# Mutating a helical minibinder against an AtuA-like ferredoxin-fold domain-containing protein

Target sequence: MGATLRVADIAHGRSGDKGDICNVGIVAYDRAGYELLCRELTEEKVAAHFGDLVRGAVTRYELPGIISLNFVLTGALDGGGTQSLRSDHLGKTMYAWLLRMELPDDPGVTRYPSGPEAEVRA

Starting binder, 92 residues: DRLEGLRLLLAAEVFDFIDLVAEFIRVFTSPEARKKAEKYLKKLFKEVNKVEPNEKSQKKLIKKVQKLRKELEEEYEEFEEEYDDDDDDDDD

Computed backbone of the complex, before any changes:
């Protein structure tokens, strides 16, 4: 078990929300990373990773021309019903949750030194 | 790198468009709205699949995405007129 490979090592992230819908964009640094993300970030795995934060569906959109994925999450951040607005802050940070997701080691990908939080917030 | 910065800008434009499509479906829950949204996503994906990793192609795609956004905003207005605001004219 060398250093654990995470989505953050091979992609930028960004998120935003409107109501109970959250959008998490993932922009790979290169094509090899994008191909690994396509294999590993299935809708089912992403839904499992978010767990209770997403009560609805996870829909993945593939954008190969810009080596990116976009996840639309419905019923997002609805953790207490009447307090779902609490989730506005979490909606802006949902990308960070996804970026922490672990990936199988893959010697064909390049790990990048840039931190996901710095790039996304700028 | 200018090209990487441009790709991130393009990605942001594309992601913002997908947000607008999601909002459109959220507000208008009819089969007609869903079908329209799917058509716009199809148009977006067709354009994204053509993009090449160079400045000219990416700038051109940014403009195309902005045009699609304007078209969807017009659809949004038309749907609002049919389902929300026009029904209040009966107060006369």
């Amino acid at each position: 078990m060398g250093a654990t490979l995470r989505v953050a090592d091979i992609a930028h992230g960004r998120s935003g929300d409107k109501g109970d819908i959250c959008n998490v964009g993932i922009v790979a640094y290169d094509r090899a990373g994008y191909e690994l993300l396509c294999r590993e970030l299935t809708e089912e795995k992403v839904a499992a990773h978010f767990g209770d934060l997403v009560r609805g569906a996870v829909t993945r959109y593939e954008l190969p021309g810009i080596i990116s994925l976009n996840f639309v999450l419905t019923g997002a951040l609805d953790g207490g019903g009447t307090q779902s607005l609490r989730s506005d802050h979490l909606g802006k940070t949902m990308y960070a949750w996804l970026l922490r997701m672990e990936l199988p080691d893959d010697p064909g990908v390049t790990r990048y030194p840039s931190g996901p939080e710095a790039e996304v917030r700028a | 790198d200018r090209l990487e910065g441009l790709r991130l800008l393009l990605a942001a434009e594309v992601f913002d468009f997908i947000d607008l499509v999601a909002e459109f479906i959220r507000v208008f829950t009819s089969p007609e709205a869903r079908k329209k949204a799917e058509k716009y996503l199809k148009k977006l994906f067709k354009e994204v699949n053509k993009v090449e990793p160079n400045e000219k192609s990416q700038k051109k795609l940014i403009k195309k995405v902005q045009k699609l956004r304007k078209e969807l905003e017009e659809e949004y207005e038309e749907f609002e007129e049919e389902y929300d605001d026009d029904d209040d004219d009966d107060d006369d």

The site is a face of target strands carrying Arg14, Asn23, Val27, Tyr61, Leu63 and Asn70, bordered by a loop from Pro64 to Ile67. The binder meets it with its first two helices.

Nothing here is measured: structures and outcomes alike are computed. Each variant is made from, and compared with, the best design so far, called the parent.

## Q58F

What does phenylalanine do in place of Gln58, on the binder's third helix?

The calculation favors Q58F, and this variant becomes the parent. Glutamine has no lasting contact, whereas the ring grazes target Gly65 and Ile66, perhaps giving that nonpolar loop a little cover.

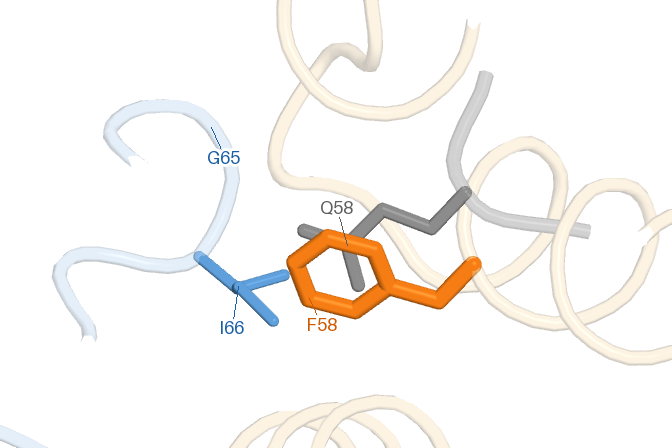
Q58F is shown with the old side chain gray, the new one orange, and target Gly65 and Ile66 blue. The close-ups each come from a single predicted structure, whose polar contacts are dashed; only those that persist from model to model count as bonds in the text.

## D19G and F45L

What happens when binder Asp19 and Phe45 both shrink?

D19G with F45L is expected to help, and both are carried forward. Position 19 on helix 1 now only brushes target Asn23, and position 45 on helix 2 eases off target Tyr61 and Leu63. Lighter contacts do not explain the gain, though removing a carboxylate from the interface might.

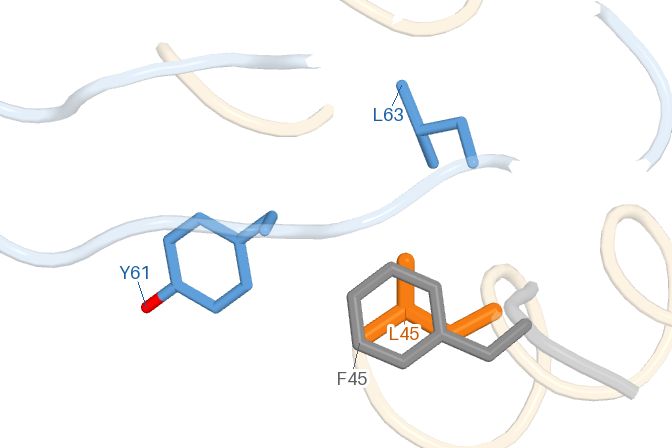
F45L appears beside target Tyr61 and Leu63.

## F15R, D16E and R26K

How does helix 1 take a new charge and two swaps that preserve charge?

F15R, D16E and R26K together leave the prediction about level, so the parent stays. Binder Arg15 trades the ring's broad contacts, including target Val27 and Leu63, for target Arg14 and Asn23. Binder Glu16 loses the salt bridge to target Arg14, while binder Lys26 keeps the one to target Asp20. Why the losses cost so little is unclear.

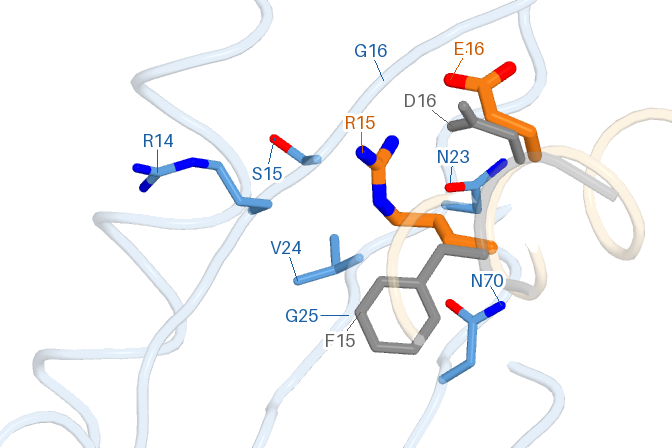
F15R and D16E are drawn with target residues including Arg14, Asn23 and Asn70.

## R7Y and L45Y

What about tyrosines at binder positions 7 and 45?

R7Y with L45Y is strongly disfavored by the calculation. On helix 1, Arg7 hydrogen-bonds to the backbone of target Ala28 and Ile66; tyrosine keeps only the latter bond and exchanges target Ile67 for Val27, which binder Leu8 stops touching. Binder Tyr45 rests against target Leu63. Disruption around position 7 is a plausible cause, but neither mutation is isolated.

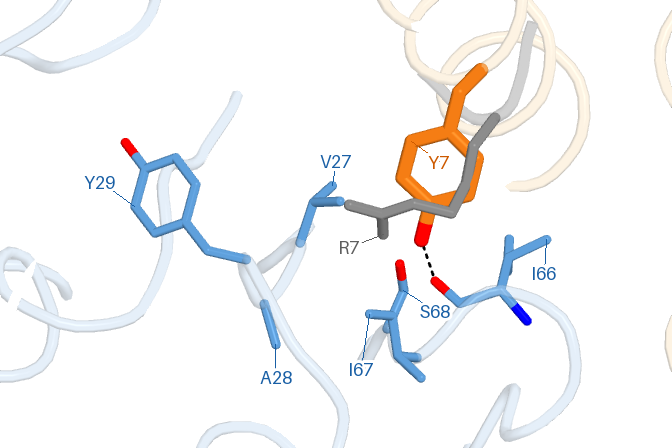
R7Y is shown near target Val27, Ala28, Ile66 and Ile67.

## E78Y

Does an aromatic ring at position 78 of helix 3 matter?

E78Y makes essentially no predicted difference and is not kept. Neither side chain engages the target.

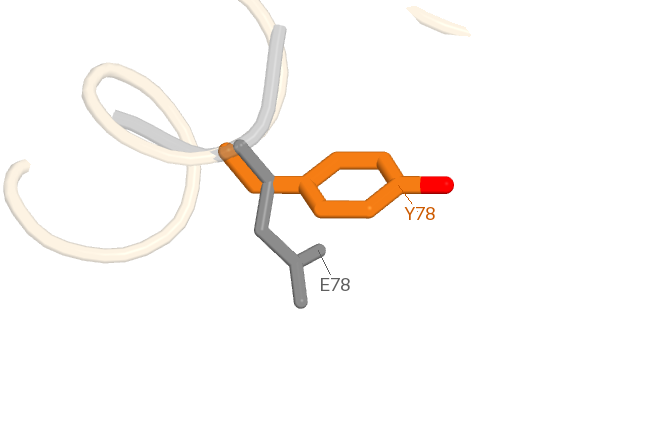
E78Y is shown with no target residue near enough to draw.

## R26D

What follows from reversing the charge at position 26 of helix 1?

R26D is about neutral in the calculation, and the parent stands. The salt bridge with target Asp20 gives way to neighboring negative charges, while contact with target Ile21 persists. The bridge apparently contributes little, possibly because water screens it.

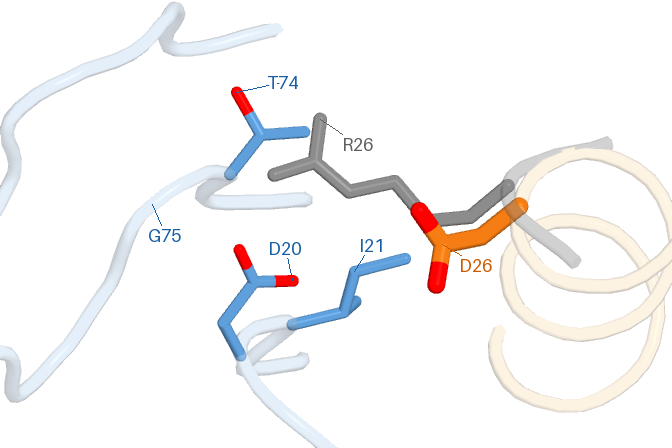
R26D appears with target Asp20 and Ile21.

## E4Q, E23L and E82L

How does the binder fare with three fewer glutamates?

The calculation is indifferent to E4Q, E23L and E82L together, so none is retained. On helix 1, Gln4 skims target Tyr29, and Leu23 lies against target Lys18 as glutamate does. Position 82 stays out of contact. Binder Asp16 gains a salt bridge to target Lys18, without evident net benefit.

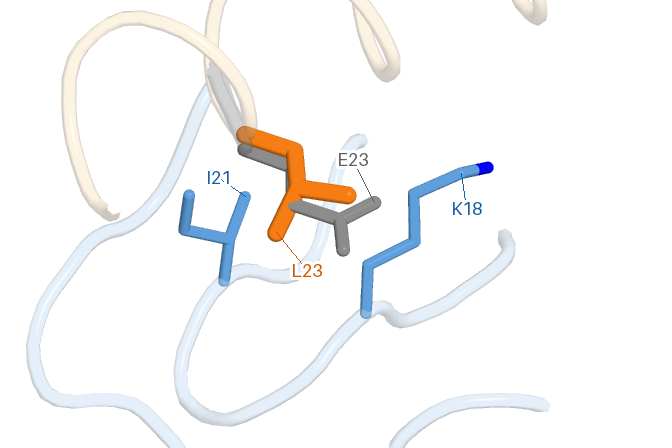
E23L is drawn beside target Lys18 and Ile21.

## E23F and D90P

And a ring at binder position 23, with proline in the acidic tail?

E23F with D90P is expected neither to help nor to hurt, leaving the parent in place. Phenylalanine preserves the contact with target Lys18, and position 90 has no partner before or after.

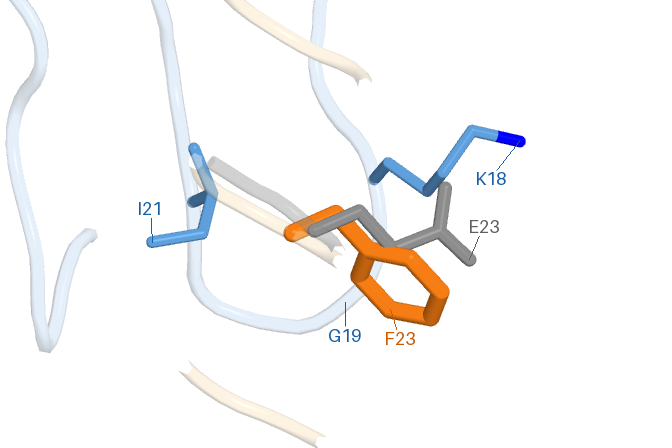
E23F is shown near target Lys18, Gly19 and Ile21.

## R7S and A22T

What if binder Arg7 shortens while Ala22 grows?

R7S with A22T is expected to hurt badly. Serine loses the hydrogen bonds to the backbone of target Ala28 and Ile66 and scarcely reaches that loop. Threonine keeps alanine's contacts with target Ile21 and Val72. Losing arginine is the likelier cause, although A22T may contribute.

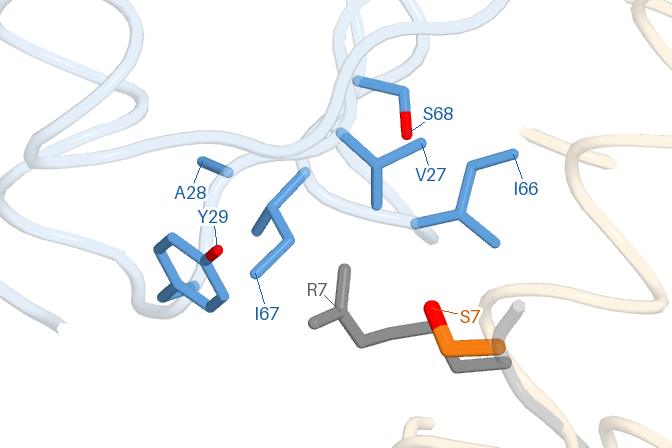
R7S appears with target Ala28, Ile66 and Ile67.

## D90P

What does the tail proline do alone?

D90P leaves the computed outcome much the same and is not adopted. Neither aspartate nor proline holds onto the target from this loop.

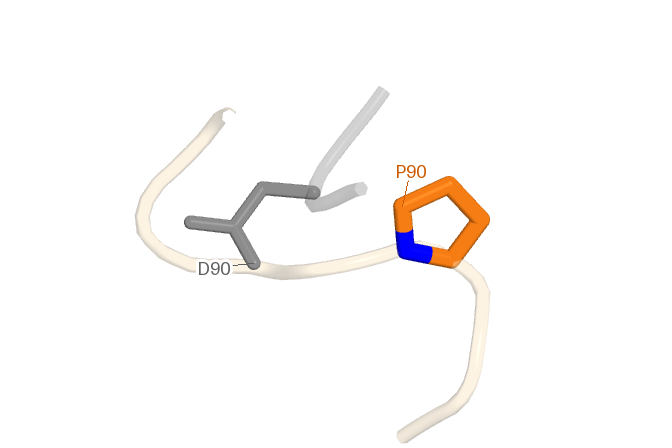
D90P is shown with the old binder laid onto the new pose and no target residue close enough to draw.

## F15I, G19L and F58N

What comes of replacing two binder rings while enlarging position 19?

The calculation disfavors F15I, G19L and F58N together. Binder Leu19 gains broad contact around target Gly16 to Asn23, but binder Ile15 no longer reaches target Val27, Leu63, Ser68 or Asn70. Binder Asn58 leaves the target loop, and binder Arg7 lets go of target Ile66. These losses may outweigh the gains, which include a hydrogen bond from binder Glu4 to target His12.

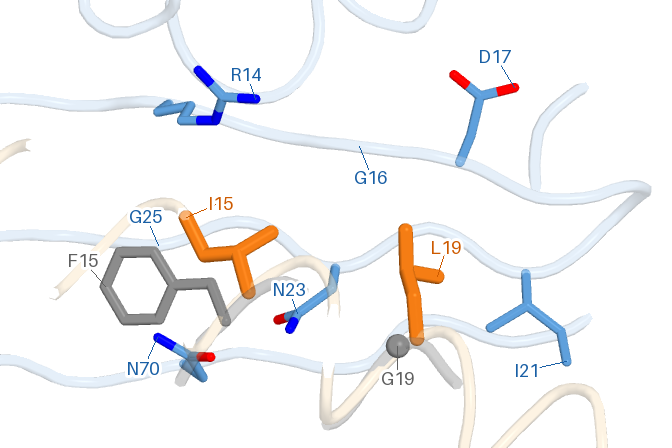
F15I and G19L are drawn with target Arg14, Gly16, Ile21 and Asn23.

## G19L, L20F and Y83K

How does that leucine behave in different company?

G19L with L20F and Y83K is favored by the calculation, giving a new parent. Where glycine only grazes target Asn23, leucine settles against it and target Gly16, Asp17, Lys18 and Ile21, although binder Ala22 loses target Val72. Binder positions 20 and 83 remain out of contact, so leucine filling space is the likeliest explanation, though it is never tested alone.

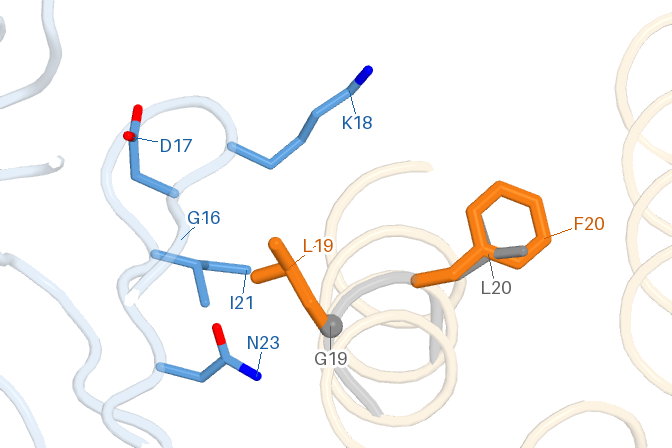
G19L and L20F are shown with target Gly16, Asp17, Lys18, Ile21 and Asn23.

## F15N, I18T and L41F

How do two polar residues on helix 1 and a ring on helix 2 fare?

Together, F15N, I18T and L41F are expected to hurt. Binder Asn15 and Thr18 both hydrogen-bond to target Asn70, but the ring's cover of target Gly25, Val27 and Leu63 disappears. Position 41 still meets target Tyr61. The new bonds may not repay the lost nonpolar burial, although Phe15 is lost without penalty in the variant containing F15R.

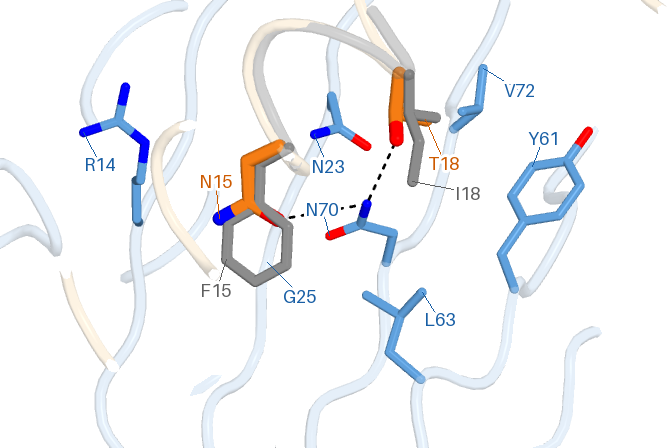
F15N and I18T appear with target Arg14, Asn23, Tyr61 and Asn70.

## I18Y

Does tyrosine suit binder position 18?

The calculation disfavors I18Y by a wide margin. Tyrosine touches target Tyr61 and Asn70, as isoleucine does, but binder Leu41 loses its contact with that Tyr61. The larger side chain may crowd the place where both helices meet the target.

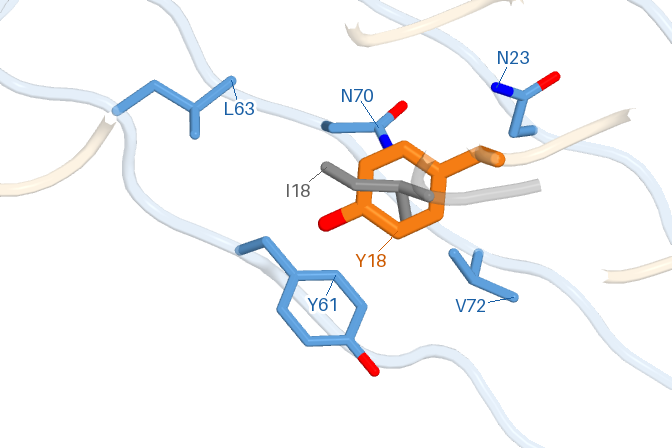
I18Y is drawn near target Tyr61, Leu63 and Asn70.

## E23G

What if binder position 23 has no side chain?

E23G is predicted to change little, and the parent remains. Glycine makes only faint contact with target Lys18 and Ile21, suggesting that glutamate's closer fit against Lys18 is dispensable.

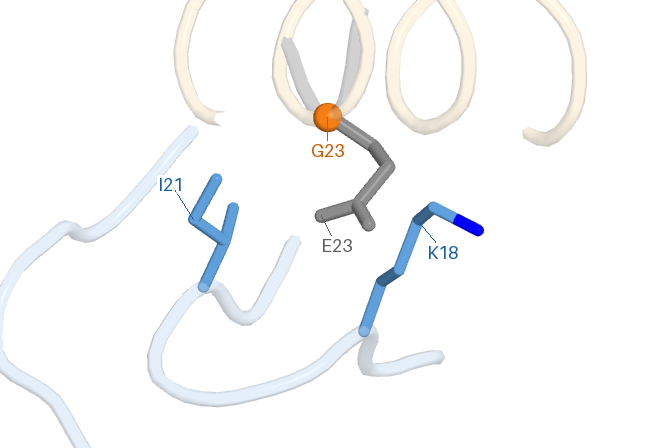
E23G is shown beside target Lys18 and Ile21.

## I18S

How does a small polar residue do at binder position 18?

I18S is expected to hurt and is set aside. Serine loses target Tyr61 and hardly reaches target Asn70, while binder Phe15 loses its backbone hydrogen bond to target Asn23. Alongside the threonine and tyrosine variants, this suggests a space suited to a medium-sized nonpolar group.

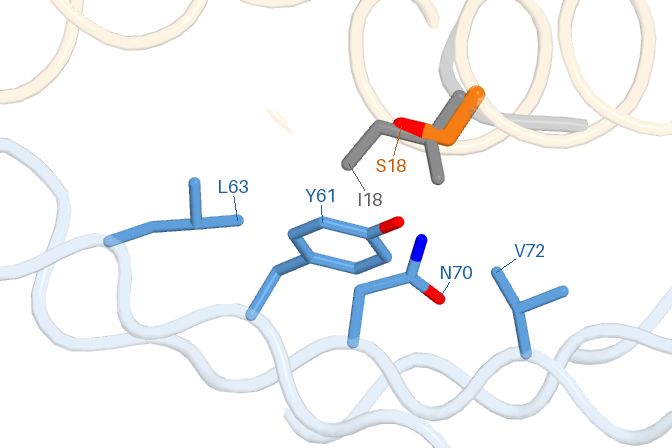
I18S appears with target Tyr61, Leu63, Asn70 and Val72.

## Which design comes out best?

The variant carrying G19L, L20F, F45L, Q58F and Y83K, with Leu19 reached from the original Asp19 by way of glycine, is strongly favored over the start, and its interface is confidently predicted.

Final sequence: DRLEGLRLLLAAEVFDFILFVAEFIRVFTSPEARKKAEKYLKKLLKEVNKVEPNEKSFKKLIKKVQKLRKELEEEYEEFEEEKDDDDDDDDD

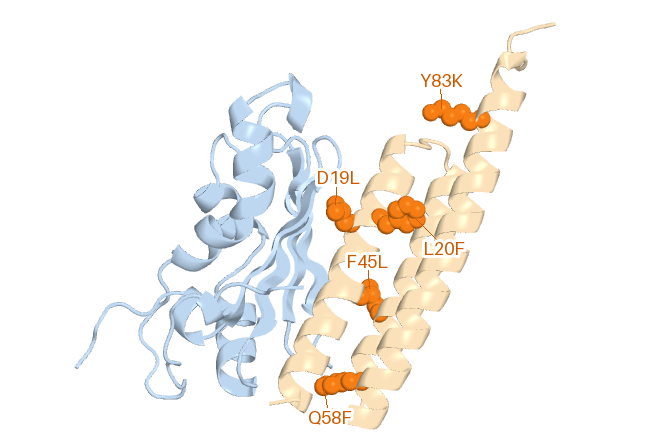
The final complex shows the target in pale blue, the binder in pale orange, and side chains that differ from the start as orange spheres.

## What does this target want from a binder?

The predictions favor a helix laid across the strands, with Arg7 bonding to the backbone of target Ala28 and Ile66, Ile18 against target Tyr61 and Asn70, and Leu19 covering the patch around target Ile21. Of these, only position 18 is tested alone. Binder Phe15 supplies broad packing, though evidence that it is required is mixed. Nonpolar binder residues at 41, 45 and 48 cover target Tyr61 and Leu63, and Phe58 is preferred to glutamine.

The predictions argue against bulky or small polar residues at binder position 18, and probably against replacing Arg7. They show little preference about charge at 23 and 26, or about the noncontacting positions 78, 82 and 90.